Side-chain swaps in a minibinder against a Sinorhizobium sensor histidine kinase

The starting design was a 73-residue, three-helix minibinder set against a mostly helical surface of a Sinorhizobium sensor histidine kinase. Its third helix formed most of the interface, flanked by the first and, more lightly, the second. All structures and binding effects were computed, not measured.

Target sequence, possibly a single domain: LHAMARAYNVLTNWNWTAAPIEDLVRQELEAFGPDRFELTGPNRRLQPQQGLSLGMSIQELATNASKYGSLSKPKGHVAVEWDDSDQQLTLTWRETGGPPVKEPDKAGFGLMLIRSEVVSRLGGNVDTIFAPAGLQVQISFPLDGS

Starting binder: MSEREEMLEYFEERVYVRAPKENREEAMKVVRKAIRELFSEEGENPSPNTLEVLRKVYHVVYAFIRRAIFANQ

Here is the predicted structure of the unmutated complex.
Amino acid sequence: LHAMARAYNVLTNWNWTAAPIEDLVRQELEAFGPDRFELTGPNRRLQPQQGLSLGMSIQELATNASKYGSLSKPKGHVAVEWDDSDQQLTLTWRETGGPPVKEPDKAGFGLMLIRSEVVSRLGGNVDTIFAPAGLQVQISFPLDGS
Amino acid sequence: MSEREEMLEYFEERVYVRAPKENREEAMKVVRKAIRELFSEEGENPSPNTLEVLRKVYHVVYAFIRRAIFANQ
Repeated sequence: LHAMARAYNVLTNWNWTAAPIEDLVRQELEAFGPDRFELTGPNRRLQPQQGLSLGMSIQELATNASKYGSLSKPKGHVAVEWDDSDQQLTLTWRETGGPPVKEPDKAGFGLMLIRSEVVSRLGGNVDTIFAPAGLQVQISFPLDGS
Repeated sequence: MSEREEMLEYFEERVYVRAPKENREEAMKVVRKAIRELFSEEGENPSPNTLEVLRKVYHVVYAFIRRAIFANQ
């Protein structure tokens, strides 16, 4: 655990800027090309913990989309929309154009992580809909959760 | 496959998909060390702390990958 503690201290001392939400999400999606995603929402900067937890969640969603979802198919697409009304962030991840979606029998490590970060660390909520047209995930958490 | 092996494979996937090529080997050293230290202390079977181990390893790995990406920009 000493190596992990040392690495964690480096990361917390790193100028870990919780960039505006758009930049955070774009960083996780840009490798797939500009045709593959659409981002819509206010230009809000998150607190560092919020940015880290949301960024990890988006990374998991993007990786899942790449392997099993809309981004695994040439014409697949991801729409990410967010709103910051009423001191609450609400972000919706919506996949289309991918293979048929089915609800898994057991949550994998990725979904466990997303729920742990959003619910336990940010005091928020995660809603997952396995719609025929594609996966939809809504993440919400309080922006001033003191 | 044990939960430890599943977690290792999970992180290998993330590292190879997300980390710059030049940083993959170092990232995997961090992953293997963290999993070995946190998970093998509790044996092969899942424990109540499996989610805690997953979260801790992911925080370290994710931040490592993001730092590597910024360094390459």

At the centre, binder Tyr58 and Tyr62 lay against target Met56 and its neighbours, while binder Arg14, Arg18 and Arg55 paired with target Glu60, Glu28 and Glu117, respectively. A script made each new design from the running best, and swaps were carried forward only when predicted binding improved.

For predicted binding, Y10I with R55F was neutral. Binder Ile10 kept contact with target Phe109 but lost the tyrosine's hydrogen bond to Glu60. Binder Phe55 exchanged a salt bridge to target Glu117 for contact with Phe109, Met112 and Leu113, and the pose shifted. New nonpolar packing may have offset the lost polar bonds.

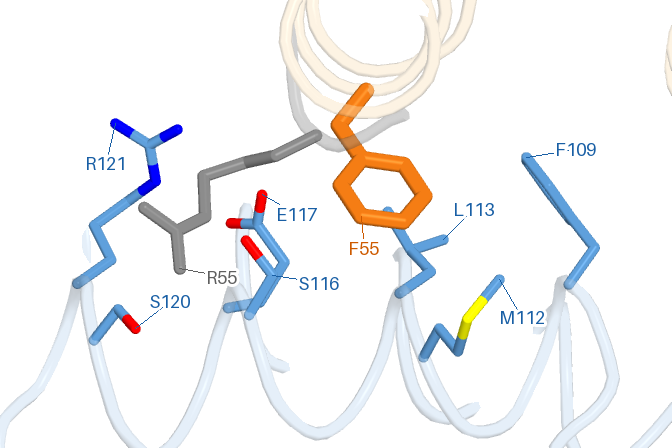
R55F near target Phe109, Met112, Leu113 and Glu117, with the old side chain gray, the new one orange and target residues blue. In every panel, a dashed line is a polar contact in that particular model; the text counts only contacts that most of the models share.

Y10F with K33E was expected to leave the binder better able to bind, and both were kept. Binder Phe10 still lay against target Phe109 and Gly110, and touched Glu60 without hydrogen bonding to it. Binder Glu33 reached target Ala3, where lysine had made no lasting contact. Either swap could have supplied the gain.

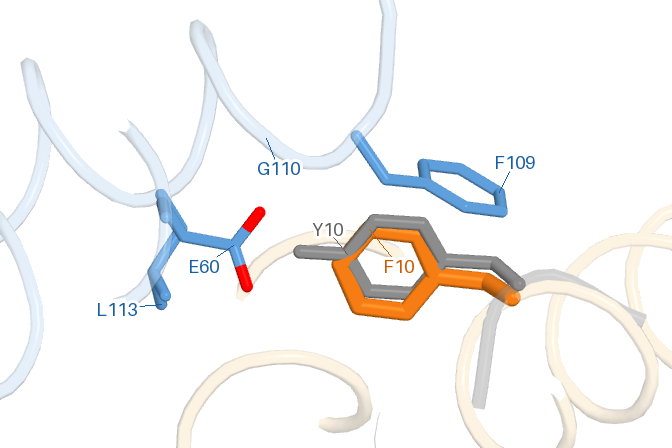
Y10F beside target Glu60, Phe109 and Gly110.

The binder bearing E3D and Y58F fell far below the running best in the predictions. Binder residue 3 lost only a glancing contact with target Phe109. Binder Phe58 retained the ring's packing but lost the hydrogen bonds to target Gln59 and Glu60, and the pose moved. The missing hydroxyl seemed the likelier cause, although it was not tested alone.

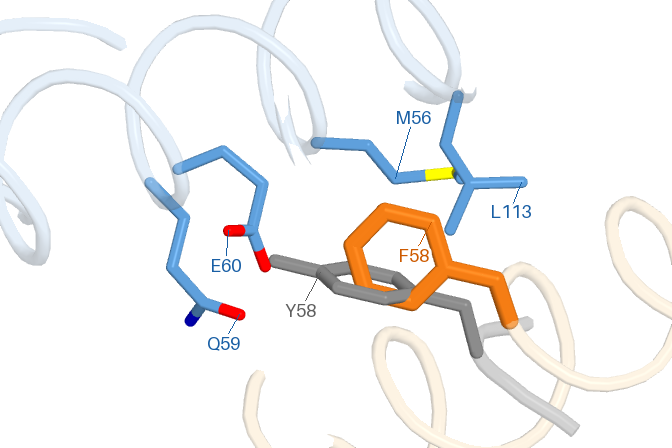
Y58F among target Met56, Gln59, Glu60 and Leu113.

Under R18N and A63L, the modelled interaction was favoured, giving a new running best. Binder Asn18 gave up the salt bridge to target Glu28, stayed against Gln59 and hydrogen bonded to Thr63. Binder Leu63 reached beyond target Leu11 to Trp16 and Leu52. Both the short polar group and the fuller hydrophobic patch may have helped.

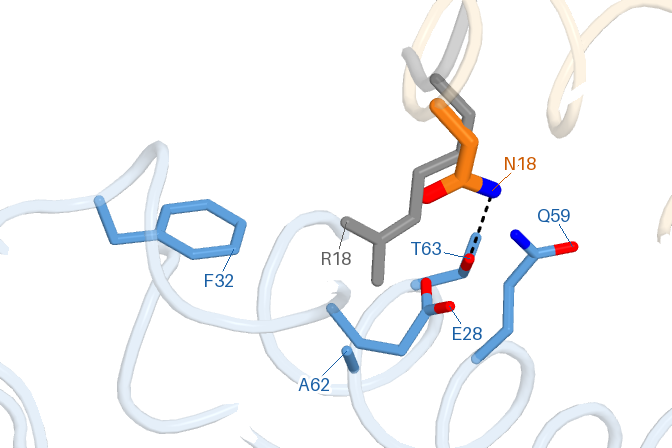
R18N near target Glu28, Gln59 and Thr63.

I read the combination of E33D, E37K, R55A and K56N as a predicted loss for binding. Binder residues 33 and 37 let go of the target's N-terminal end, including the backbone hydrogen bond at Ala3. Binder Ala55 lost the salt bridge to target Glu117, while binder Asn56 settled against target Met4. The loss could not be assigned to one swap.

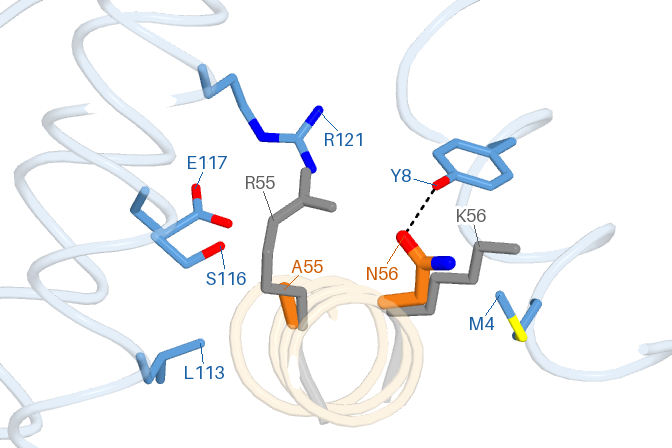
R55A and K56N with target Met4, Ser116, Glu117 and Arg121.

With Y58E, the binder was predicted to bind far less readily. Binder Tyr58 had rested against target Met56 and Leu113 while hydrogen bonding to Gln59 and Glu60. The variant could not be placed reliably, so its contacts were unknown. Glutamate presumably both removed the aromatic packing and brought a negative charge near target Glu60.

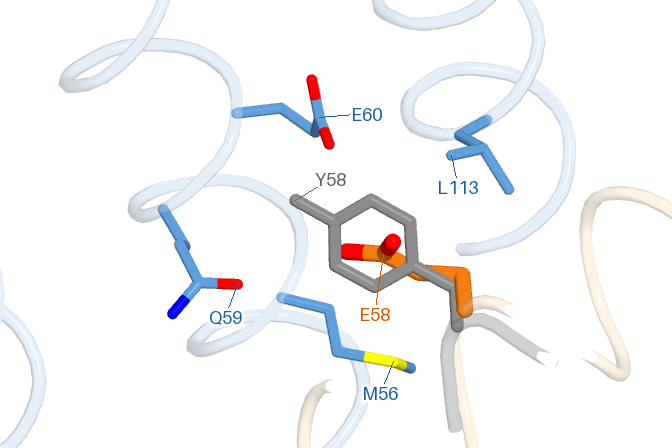
Y58E with target Met56, Gln59, Glu60 and Leu113.

As far as computed binding went, I69R was beneficial, and it was carried forward. Binder Ile69 had only grazed the target around Asp23 and Gln27, whereas Arg69 formed a salt bridge with target Glu28. A long, positive side chain apparently suited this acidic edge, which had lost a partner when binder Arg18 was replaced.

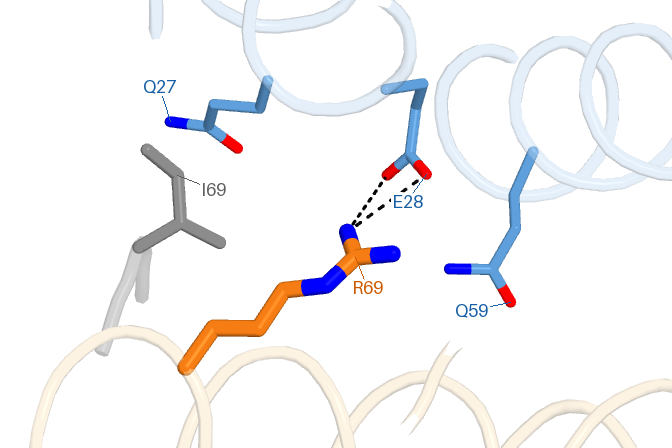
I69R near target Gln27, Glu28 and Gln59, with the old binder laid onto the new pose.

V30D, E37D, R55N and H59I were expected to leave the binder much less able to bind. Binder Asp30 gained a salt bridge to target Arg6, but binder Asp37 held only the backbone of target Ala3. Binder Asn55 hydrogen bonded to target Ser116 and binder Ile59 stayed on target Met56, yet neither kept its predecessor's bond to target Glu117. These losses may together have outweighed the new pairing.

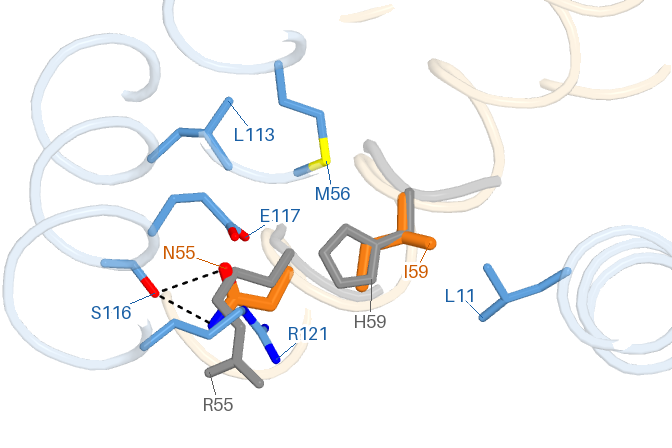
R55N and H59I near target Met56, Ser116 and Glu117.

The binder bearing R36G and R55P performed like the running best in the predictions. Binder residue 36 had no lasting target contact in either form. Binder Pro55 only brushed the target, giving up the salt bridge to Glu117 but also removing a positive charge from beside Arg121. Those effects may have cancelled.

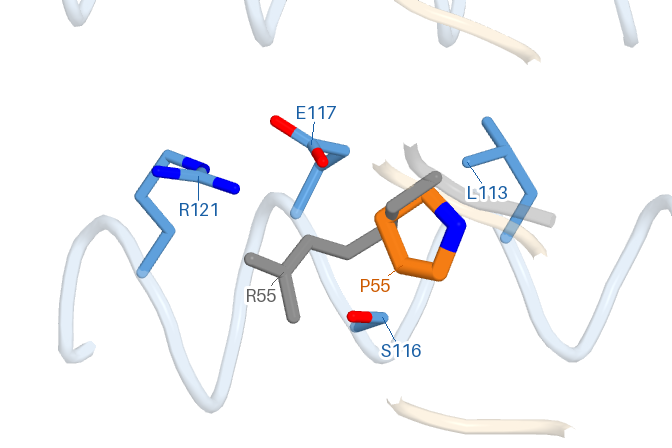
R55P facing target Leu113, Ser116, Glu117 and Arg121.

Under R55P alone, the modelled interaction was essentially unaffected. The salt bridge again disappeared, while binder Leu54 gained contact with target Met112 and binder Tyr58 regained a hydrogen bond to target Gln59. Binder Arg55 therefore appeared to contribute little overall, since even proline, usually unwelcome in a helix, could replace it.

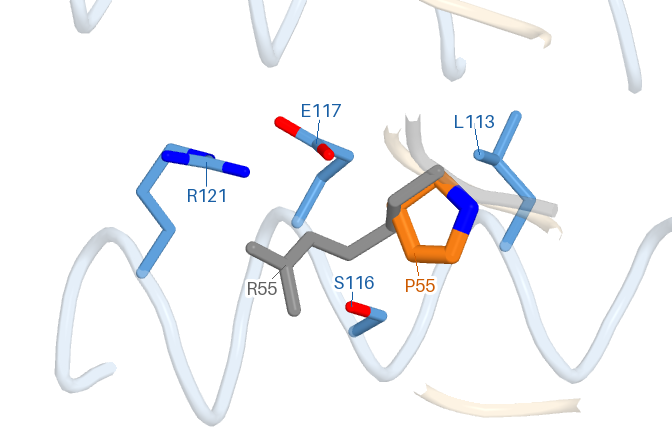
R55P with target Leu113, Ser116, Glu117 and Arg121.

Taken together, E3W, E6R, L54V and Y58F amounted to a predicted loss. Binder Trp3 still skimmed target Phe109, and binder Val54 kept the leucine's partners, but binder Arg6 lost the glutamate's contact with that ring. Binder Phe58 no longer bonded to or rested against target Glu60. This again suggested a role for the hydroxyl, without isolating it.

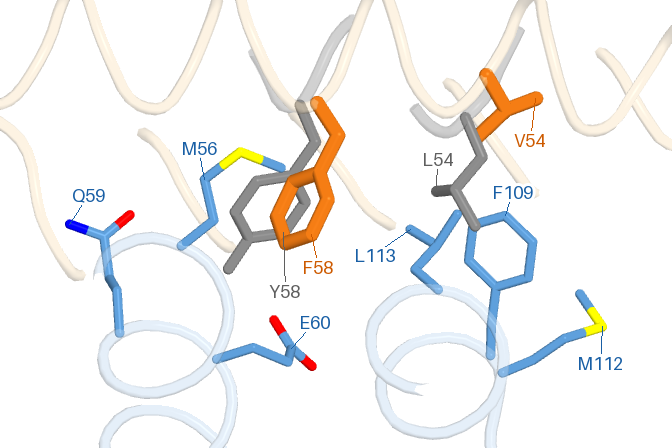
Y58F and L54V among target Met56, Glu60, Phe109 and Leu113.

Carrying N18V, the binder was expected to bind much less readily. Binder Asn18 had touched target Gln59 and hydrogen bonded to Thr63, and no trustworthy arrangement of the complex emerged with valine. Unlike asparagine or the earlier arginine, valine has a branched side chain that cannot hydrogen bond, which probably suited this polar patch poorly.

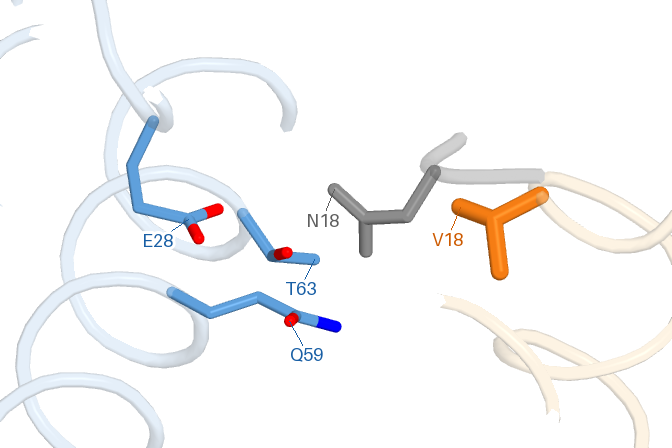
N18V beside target Glu28, Gln59 and Thr63.

For predicted binding, the set K29R, R55P, H59E and Y62F was beneficial, and it became the running best. Binder Arg29 made no lasting target contact, and Pro55 again made only slight ones. Binder Glu59 lost the histidine's hydrogen bond to target Glu117 but lay against Leu52 as well as Met56. Binder Phe62 kept the tyrosine's contacts with target Leu52, Gly55, Met56 and Gln59, so that largely nonpolar surface seemed not to need a hydroxyl. R55P had been neutral alone, and the source of the gain remained unresolved.

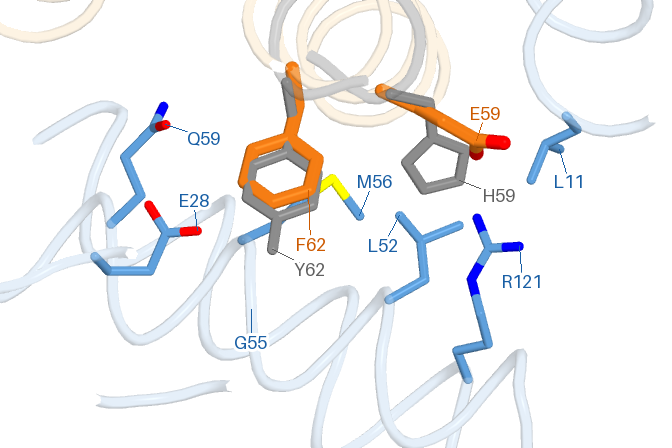
Y62F and H59E against target Leu52, Gly55, Met56 and Gln59.

F10Y with V60I was expected to leave the binder about as able to bind as before. Binder Tyr10 restored the hydrogen bond to target Glu60, and binder Ile60 added target Ala3 to its contacts with Met4 and Ala7. The restored bond may merely have repaid the cost of taking a hydroxyl out of water.

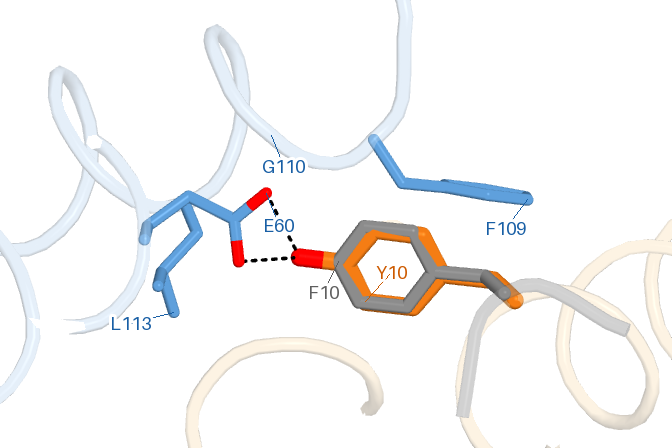
F10Y beside target Glu60, Phe109 and Gly110.

The binder bearing E42A and R67A roughly matched the running best in computed binding. Binder residue 42 stayed out of the interface, and binder Ala67 still touched target Val10. The arginine's length and charge thus seemed dispensable at this small hydrophobic contact.

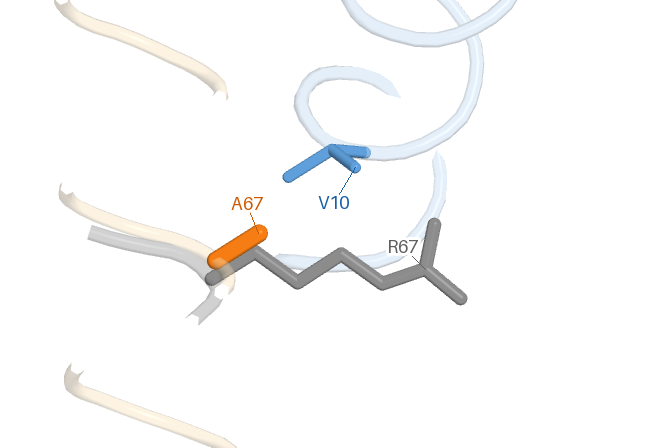
R67A next to target Val10.

Under R67A and F70K, the predicted interaction was little changed. Binder Ala67 met target Trp14 in place of Val10, and binder Lys70 lay against the same tryptophan, which phenylalanine had only grazed. This target loop appeared to accept quite different neighbours.

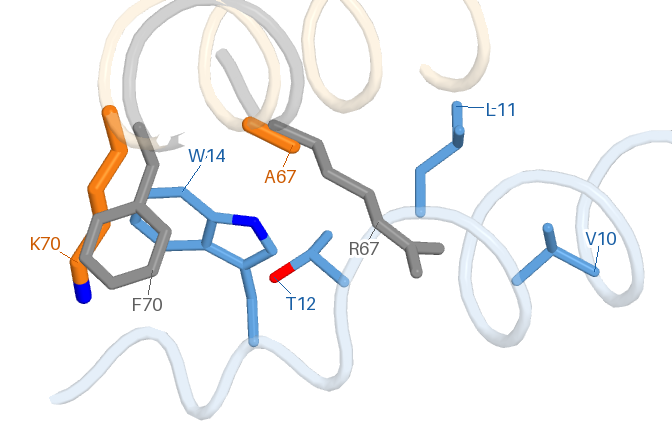
R67A and F70K near target Val10 and Trp14.

I took E37I with F70K to be a non-event for predicted binding. Binder Ile37 touched target Ala3 without the glutamate's backbone hydrogen bond, and binder Lys70 found no lasting partner this time. Binder Val60 lost target Met4 and Ala7, and binder Leu63 lost target Leu11. The contacts did not explain why these losses cost so little.

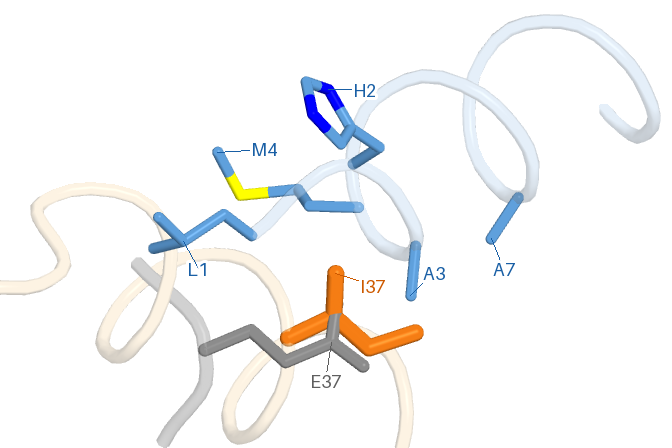
E37I beside target Leu1, His2 and Ala3.

With E42A and I65L, the binder was predicted to bind less readily. Neither binder position held a lasting target contact before or after, so the contacts offered no explanation. Because E42A had been tolerated alongside R67A, an effect of Leu65 on the binder's own packing was plausible but unproven.

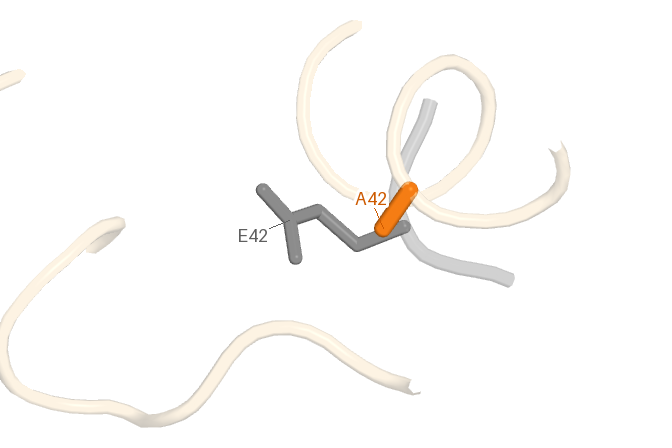
E42A, with no target residue close enough to be drawn.

The best design overall carried Y10F, R18N, K29R, K33E, R55P, H59E, Y62F, A63L and I69R. It was predicted to bind far better than the start, with a confidently modelled interface.

Final binder: MSEREEMLEFFEERVYVNAPKENREEAMRVVREAIRELFSEEGENPSPNTLEVLPKVYEVVFLFIRRARFANQ

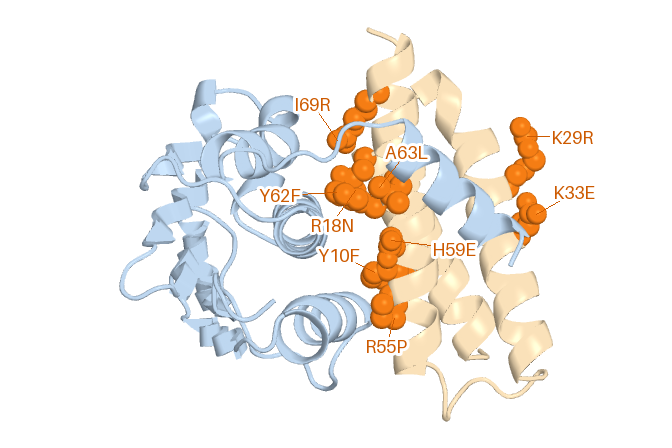
The whole final complex, with the target pale blue, the binder pale orange and side chains that differ from the start as orange spheres.

The predictions favoured an interface centred on the binder's third helix. Position 58 was best served by tyrosine, with its ring against target Met56 and Leu113 and its hydroxyl reaching Gln59 and Glu60. Nearby, the favoured designs put an aromatic ring at binder position 62, over target Gly55 and Met56, and a leucine at binder position 63, among target Leu11, Trp16 and Leu52. Hydrophobic side chains at binder positions 10 and 54 covered target Phe109.

Around that core, the predictions favoured a hydrogen-bonding residue such as asparagine at binder position 18, facing target Thr63, and an arginine at binder position 69, facing target Glu28. Binder Arg14 still paired with target Glu60 but was never varied, while binder positions 55, 67 and 70 tolerated substantial change. The clearest things to avoid were glutamate at binder position 58 and valine at 18. Phenylalanine at 58 and leucine at 65 also warranted caution, since each appeared only in designs predicted to bind less well, though always alongside other swaps.